# Substitutions in a minibinder against the TonB C-terminal domain

The target is the C-terminal region of a TonB protein from Chitinophaga.

Target sequence: MWIMESRNLAYPLTMKSLLTACLLLLGIQMGAFCQSGCATYYNFTEVPPKYPGEEMGIMKHAQDKILPLVSAFYKNVDLDPGNWITSLWATLYINKRGTVVDVDIPDDRVRGSLRQHLCDEFLKMKGWKPARQDSQPVCATYPYTIRCIRWQD

Starting binder sequence: QQELTAEERELLEGMERLKEKNPEFYRAFMELQAKRAKDDDDDDDKIEIKFAADDNGQLYVLIRRKR

In silico complex, binder last:
Amino acid sequence: MWIMESRNLAYPLTMKSLLTACLLLLGIQMGAFCQSGCATYYNFTEVPPKYPGEEMGIMKHAQDKILPLVSAFYKNVDLDPGNWITSLWATLYINKRGTVVDVDIPDDRVRGSLRQHLCDEFLKMKGWKPARQDSQPVCATYPYTIRCIRWQD
Amino acid sequence: QQELTAEERELLEGMERLKEKNPEFYRAFMELQAKRAKDDDDDDDKIEIKFAADDNGQLYVLIRRKR
């Protein structure tokens, strides 16, 4: 016969404690994941993502971290069409907390250790202020671009 | 007289606009370039590398063979 004993179907506290603990643990991890996870990224916002020092900060980062990698690449390869990178274009994916969570470099000539080291340096960037849309922090992209020009004398 | 490529002309014009539009940024940029040039005086490299910027904050790397 179906349930005449309604009092104790709130079930043992031990099972509730296990479910609560599991949900809390999942919630803690989901909270950290939600901070870094974005369903969509804006490519254009009212307030773009801002690096400490803005343009001067970007310039200094490029000089300190990116250009040494580019220099080492060009010193170790022949300057032929297959190795020439006419534009280093990196799209930084910056979440609502200002963390760089992903980097896309579409140029196939940027590959191997050069690509890995470049992406690592972009992912290490700290201190970004997130983009804002309608006064709210949003996930957005930042175009980090360095044009490479073969200059003649 | 040297002929400038379209890219070289654009770069020179961008540097002039940067100097006019944001002289503090231009000065800071030139100081960083001078510091890099001082630190990079190793003559065994076969490639010369310089940096430039325009008034939009676009960064450039200029590369040529030393000889």

All structures and changes in binding described here are computed from modelled interfaces, and none is measured.

Trial 1. Asp45Thr changes a binder loop residue that rests against the target's Lys75. When introduced into this binder, it has essentially no predicted effect on binding, and the parent sequence is kept. Threonine only grazes Lys75, which suggests that the contact contributes little.

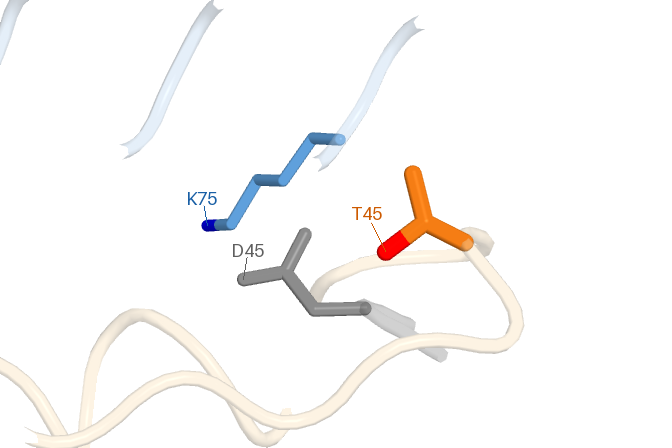
Asp45Thr beside target Lys75, with the old side chain in gray, the new one in orange and target residues in blue. These views use one predicted model apiece and draw its polar contacts as dashes; the text goes by what most predictions agree on, which may be fewer bonds.

Trial 2. Glu10Asp, Phe25Tyr, Leu32Met and Leu59Tyr are made together. Glu10, in the binder's first helix, has no steady target contact. In the second helix, Phe25 lies against target Glu55, Met56 and Met59, and Leu32 against Met59 and Gln63. Leu59, in the second strand, meets target Met59 and Ile146. If these substitutions are applied, binding is expected to go down, so they are dropped. The complex cannot be modelled with confidence, and no single cause can be identified.

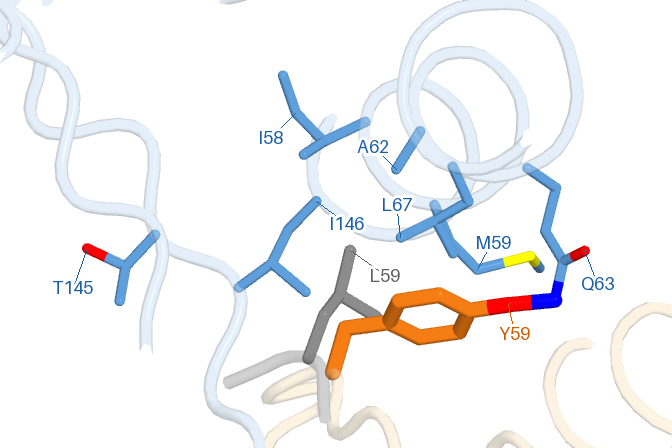
Leu59Tyr with target Ile58, Met59, Ala62 and Ile146.

Trial 3. Gly57Phe and Val61Ala both fall in the binder's second strand. Gly57 has no steady contact, while Val61 touches target Ile146 and Cys148 and forms backbone hydrogen bonds with Arg147 and Ile149. Taken as a pair, they are predicted to give tighter binding, and the variant becomes the parent sequence. Phe57 covers target Glu55 and Met59, and Ala61 keeps only the backbone bonds. Binder Phe51, Ala53 and Ile63 newly reach target Ala62, Met59 and Cys148, respectively. Added nonpolar burial, a closer fit allowed by alanine, or both could explain the gain.

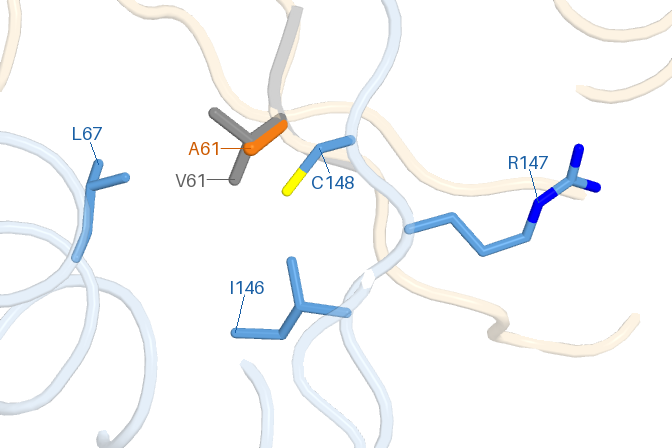
Val61Ala with target Leu67, Ile146, Arg147 and Cys148.

Trial 4. Leu32Met alters a residue of the binder's second helix that now touches target Lys60 and Gln63. The model suggests that it leaves affinity higher than before, and it is carried forward. Methionine retains both contacts and extends to target Met56 and Met59. Its longer, unbranched side chain probably follows this nonpolar surface better, and it seems unlikely to have caused the loss in trial 2 by itself.

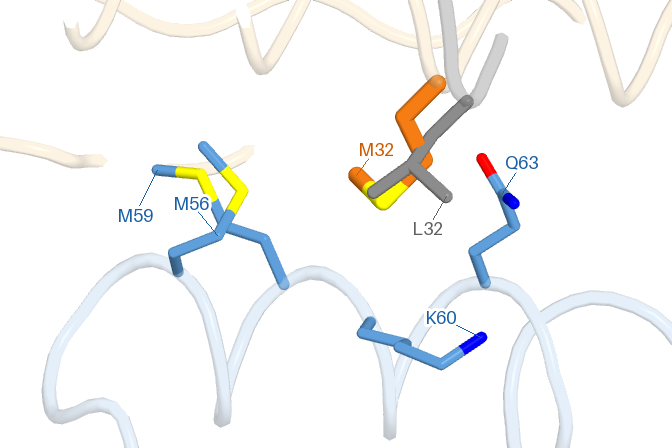
Leu32Met with target Met56, Met59, Lys60 and Gln63.

Trial 5. Phe25Trp enlarges the binder's helical contact with target Glu55, Met56 and Met59, and Ile49Thr replaces a first-strand residue lying against target Ser71. When both are introduced into the parent sequence, predicted binding is greatly weakened, and neither is kept. Trp25 stays on the methionines but loses Glu55, and Thr49 hardly reaches Ser71. A poorly fitting ring or the loss of nonpolar bulk at 49 could be responsible.

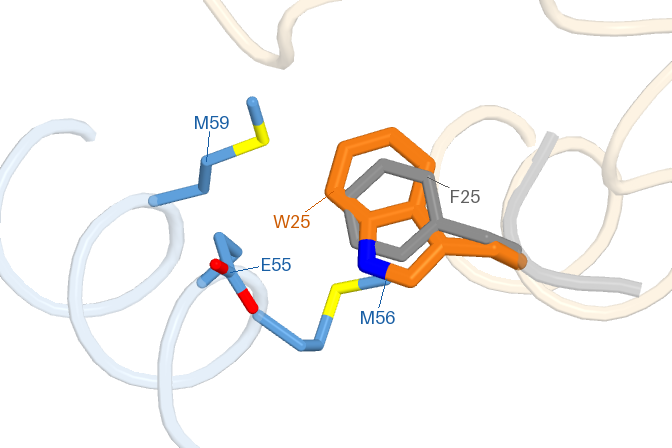
Phe25Trp with target Glu55, Met56 and Met59.

Trial 6. Ile63Arg changes a residue of the binder's second strand that nestles against target Tyr74, Trp84 and Cys148, with backbone bonds to Ile149 and Trp151. In this binder, the substitution is predicted to impair binding severely and is discarded. No reliable binding arrangement emerges. A long, charged side chain is presumably hard to accommodate in this largely aromatic pocket.

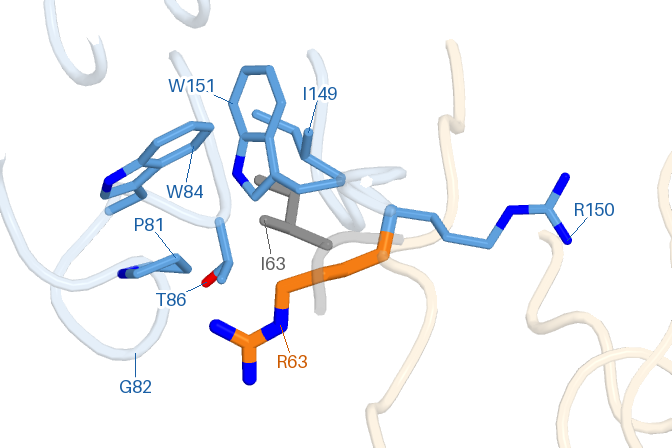
Ile63Arg with target Trp84, Ile149, Arg150 and Trp151.

Trial 7. Tyr60Trp replaces a second-strand ring of the binder that lies over target Arg147 and Ile149. If it is applied, binding is expected to stay flat, so the parent sequence stands. Tryptophan covers the same residues. Binder Glu10 gains a salt bridge to target Arg147 and binder Gln58 a hydrogen bond to Thr145, without evident benefit. The position appears to have room for a larger ring but no need of one.

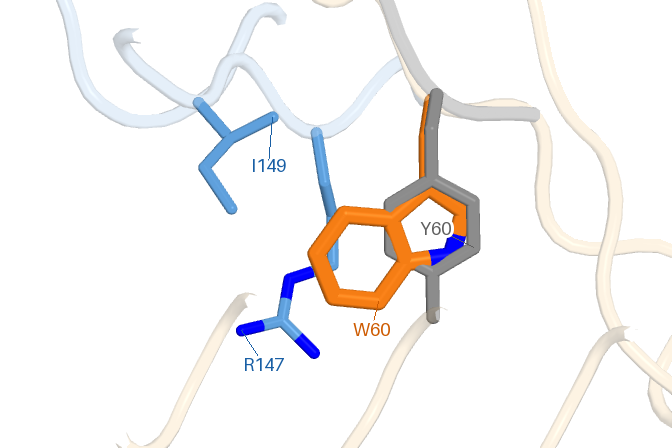
Tyr60Trp with target Arg147 and Ile149.

Trial 8. Gln58Asp shortens a second-strand side chain of the binder that hydrogen-bonds to the backbone of target Thr145 and leans on Arg147. Taken alone, this variant is predicted to bind far less tightly than the parent sequence and is set aside. Its placement on the target is uncertain. Aspartate lacks glutamine's reach and its hydrogen-bond donor, and the nearby positive charge of Arg147 apparently does not compensate.

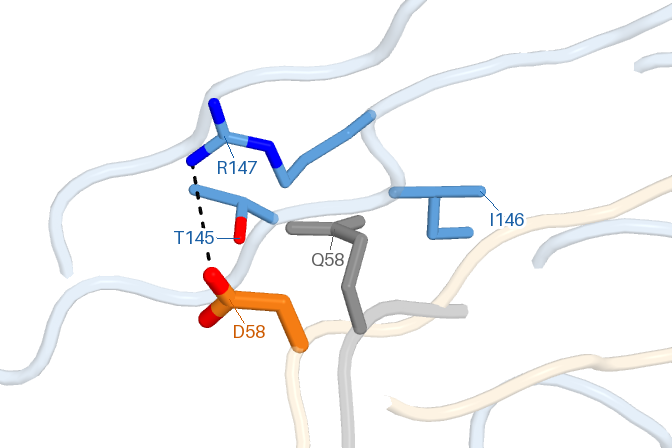
Gln58Asp with target Thr145, Ile146 and Arg147.

Trial 9. Glu7Gln and Arg65Leu each remove a charge from the binder. Glu7, in the first helix, forms a salt bridge with target Arg147 and touches Ile149, while Arg65, in the second strand, rests on target Leu79. The model suggests that the pair leaves affinity lower than before, and it is not retained. Gln7 loses the salt bridge and only brushes Ile149, whereas Leu65 still meets Leu79. The lost charge pairing is a plausible cause, but the substitutions are not tested separately.

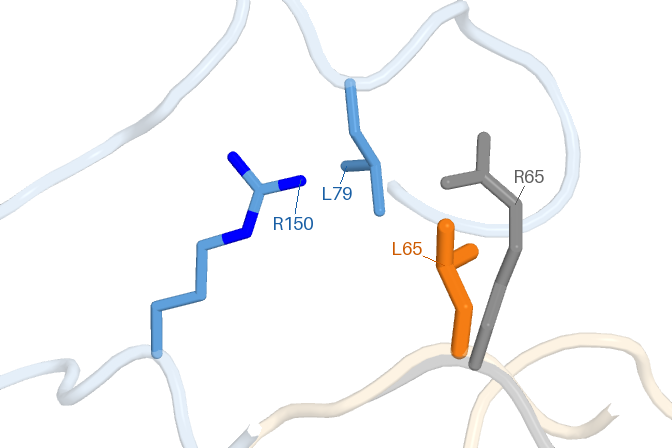
Arg65Leu with target Leu79 and Arg150.

Trial 10. Phe25Leu, in the binder's second helix, is combined with Gln58Leu, Leu59Tyr and Arg64Glu in its second strand. On the target, Phe25 contacts Glu55, Met56 and Met59; Gln58 bonds to Thr145; Leu59 meets Met59 and Ile146; and Arg64 lies against Trp151. When these are introduced, predicted binding is much weakened, and all are dropped. The model yields no dependable complex. Losing the ring at 25, losing the amide at 58 or crowding at 59 might each contribute.

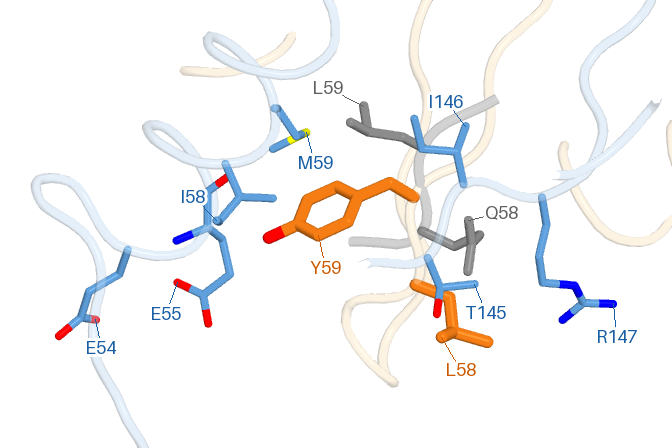
Leu59Tyr and Gln58Leu with target Ile58, Met59, Thr145, Ile146 and Arg147.

Trial 11. Glu7Asp, Ile49Leu, Tyr60Phe and Ile63Ala span the binder's first helix and both strands. Glu7 and Tyr60 contact target Arg147 and Ile149, Ile49 touches Ser71, and Ile63 sits against Tyr74, Trp84 and Cys148. Together the substitutions impair binding in the model, and the parent sequence is kept. Asp7 and Phe60 preserve their contacts, and Leu49 adds target Tyr74. Ala63 keeps Trp84 and its backbone bonds but loses Tyr74 and Cys148, so an underfilled pocket is the likeliest explanation, though it is not isolated.

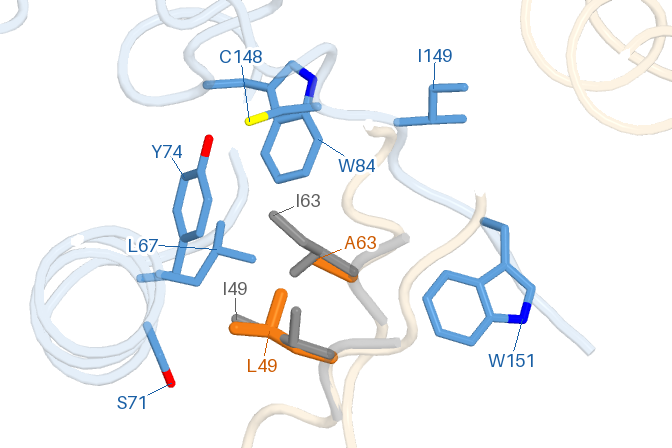
Ile63Ala and Ile49Leu with target Ser71, Tyr74, Trp84 and Cys148.

Trial 12. Gln58Met replaces the binder strand's amide that bonds to the backbone of target Thr145 with a nonpolar side chain of similar length. If it is applied, predicted binding goes down, and it is not kept. Methionine touches target Thr145 and Arg147 but makes no hydrogen bond. Binder Glu7 also loses its salt bridge to Arg147, while binder Leu11 gains contact with Ile149. Together with trial 8, this suggests that the amide itself matters.

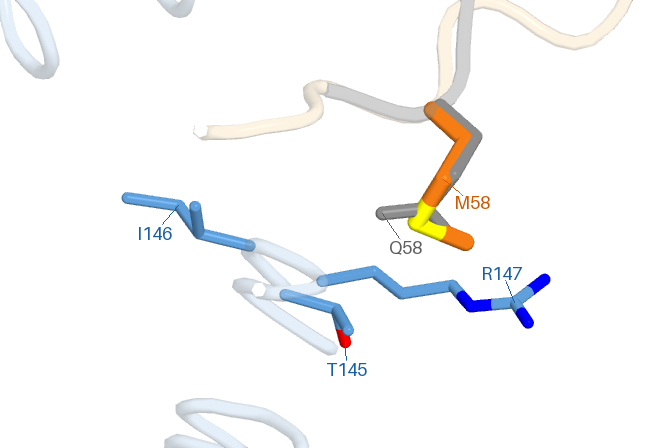
Gln58Met with target Thr145, Ile146 and Arg147.

Trial 13. Gln58Glu and Leu59Phe alter neighbours in the binder's second strand, the first bonded to target Thr145 and the second touching Met59 and Ile146. The model indicates that this variant may well bind less tightly than the parent sequence, which is retained. Glu58 makes no steady contact, consistent with a need for a hydrogen-bond donor. Phe59 trades target Ile146 for Ile58, while binder Ala53 loses target Met59 and binder Ile49 gains Leu67. The rigid ring may therefore shift the fit as well.

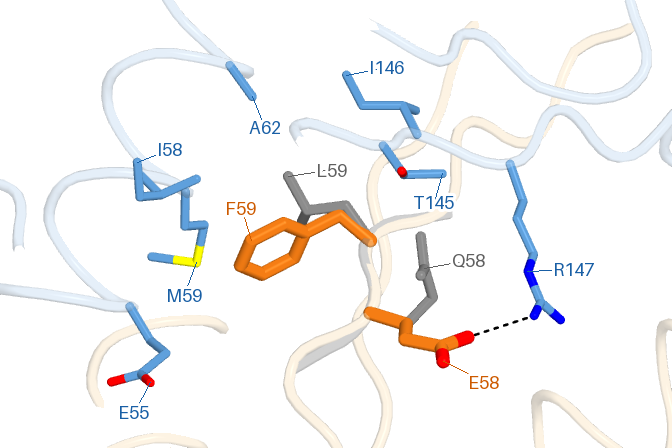
Leu59Phe and Gln58Glu with target Ile58, Met59, Thr145, Ile146 and Arg147.

Trial 14. Leu12Tyr changes a first-helix residue of the binder that scarcely reaches target Trp151, and Phe57Arg replaces the strand ring covering Glu55 and Met59. The model suggests that they leave affinity far lower than before, and both are discarded. Tyr12 remains marginal. Arg57 forms a salt bridge with target Glu55 but gives up Met59. Nonpolar cover of that methionine probably outweighs an exposed charge pair, although an effect of Tyr12 cannot be excluded.

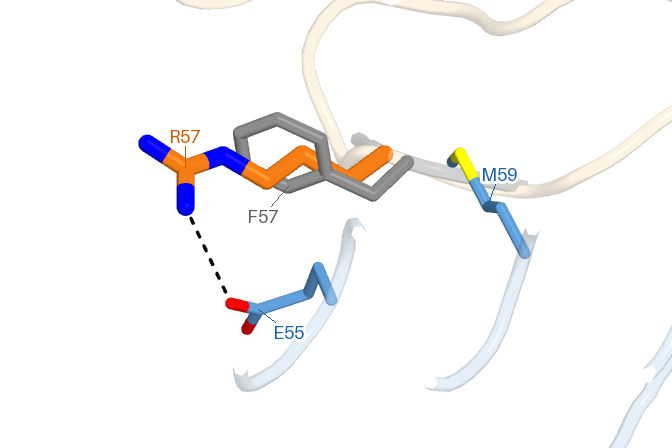
Phe57Arg with target Glu55 and Met59.

Trial 15. Leu59Met changes the binder strand residue that touches target Met59 and Ile146 and forms a backbone bond with Arg147. When it is introduced, predicted binding is improved, and the variant becomes the parent sequence. The new methionine keeps these contacts and adds target Ile58, Ala62 and Tyr144. Binder Ile49 and Phe51 gain target Val70 and Met59, respectively, and binder Arg36 forms a salt bridge with Asp64, although binder Gln33 loses a hydrogen bond to Gln63. A flexible chain seems to fill the space between the target's helix and strand better than leucine, and perhaps better than the rings tried earlier.

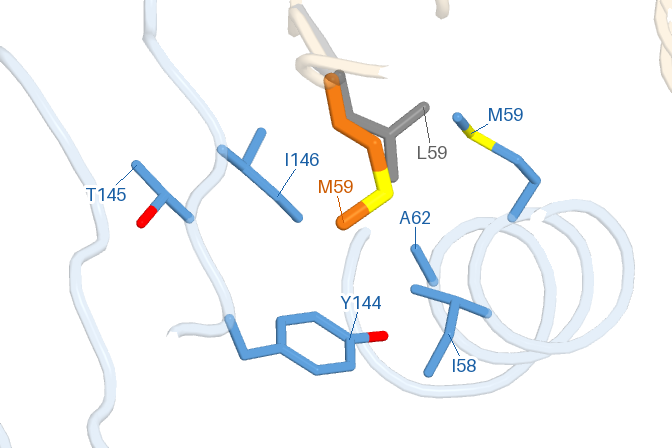
Leu59Met with target Ile58, Met59, Ala62, Tyr144 and Ile146.

Trial 16. Arg36Lys alters a residue of the binder's second helix that touches target Gln63 and pairs with Asp64. In this binder, it has no appreciable effect on computed binding and is not adopted. Lysine keeps the Gln63 contact without the salt bridge, implying that the bridge adds little.

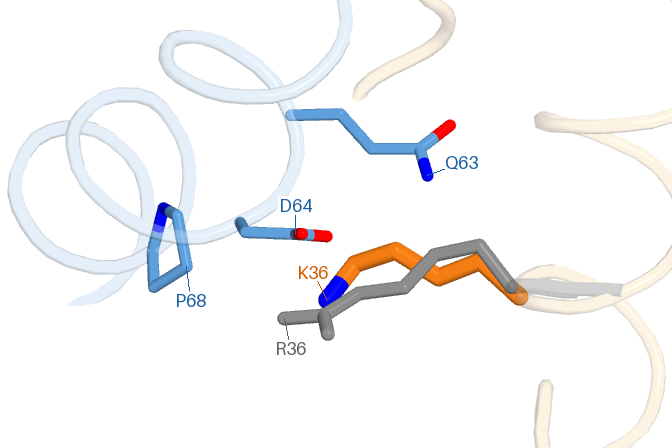
Arg36Lys with target Gln63, Asp64 and Pro68.

Trial 17. Phe25Gln puts a polar side chain in place of the binder's helical ring against target Glu55, Met56 and Met59. If it is applied, binding is expected to fall sharply, so the parent sequence stands. Glutamine only skims target Met56. Binder Met32 gains contact with Met56 but loses its backbone hydrogen bond to Gln63, while binder Arg36 gains a bond to that residue's backbone. The loss of nonpolar cover over the target's methionines probably dominates.

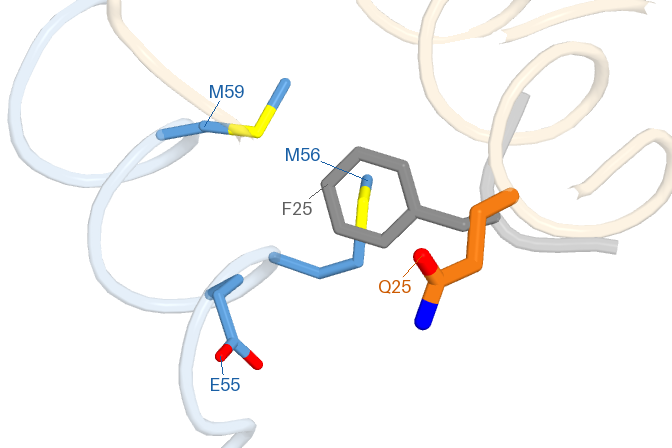
Phe25Gln with target Glu55, Met56 and Met59.

Trial 18. Gln33Arg, Lys35Glu and Arg36Lys, in the binder's second helix, are combined with Lys46Pro in the following loop. Gln33 grazes target Gln63, Arg36 contacts Gln63 and Asp64, and neither lysine has a steady contact. Taken together, they are predicted to bind the target more tightly, and all are carried forward. Arg33 stays marginal, Glu35 makes no steady contact, and Lys36 again lacks the salt bridge. Pro46 meets target Lys75, and binder Ile47 gains Ser71. Proline may steady the loop leading into the first strand, but only Arg36Lys, neutral in trial 16, has been tested alone.

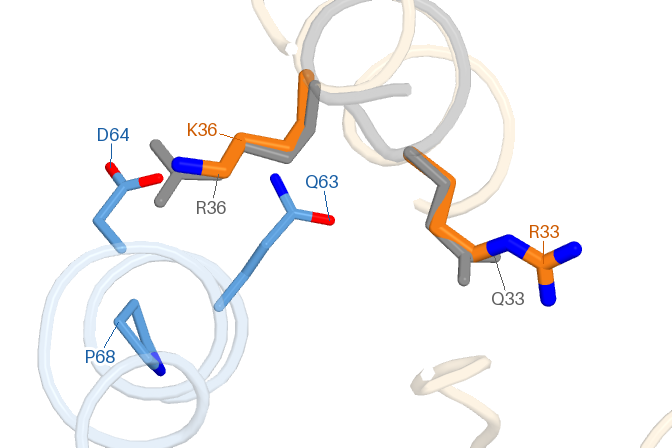
Arg36Lys and Gln33Arg with target Gln63, Asp64 and Pro68.

The best design overall comes from trial 18 and carries Leu32Met, Gln33Arg, Lys35Glu, Arg36Lys, Lys46Pro, Gly57Phe, Leu59Met and Val61Ala. Its interface is modelled with confidence, and it is predicted to bind far better than the starting binder.

Final binder sequence: QQELTAEERELLEGMERLKEKNPEFYRAFMEMRAEKAKDDDDDDDPIEIKFAADDNFQMYALIRRKR

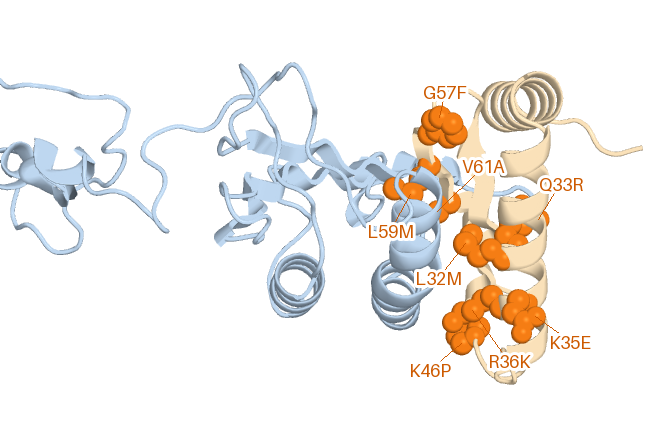
The final complex, with the target in pale blue, the binder in pale orange and side chains that differ from the start as orange spheres.

The predictions favor a binder whose second strand pairs, backbone to backbone, with target Arg147, Ile149 and Trp151 while nonpolar side chains cover the target helix around Met56 and Met59. That cover is best supplied by phenylalanine at binder position 25 and flexible methionines at 32 and 59, probably helped by phenylalanine at 57. Along the strand, they favor glutamine at 58 for the bond to target Thr145 and isoleucine at 63 against Tyr74, Trp84 and Cys148. Either tyrosine or tryptophan serves at 60, while alanine at 61 and proline at 46 are supported only in combination with other changes.

The predictions argue against polar or charged side chains at binder positions 25 and 63, and against replacing the amide at 58. With less certainty, they also disfavor charge at 57, rings at 59 and a small residue at 63. New salt bridges at the edge of the interface appear to be a poor exchange for nonpolar contact.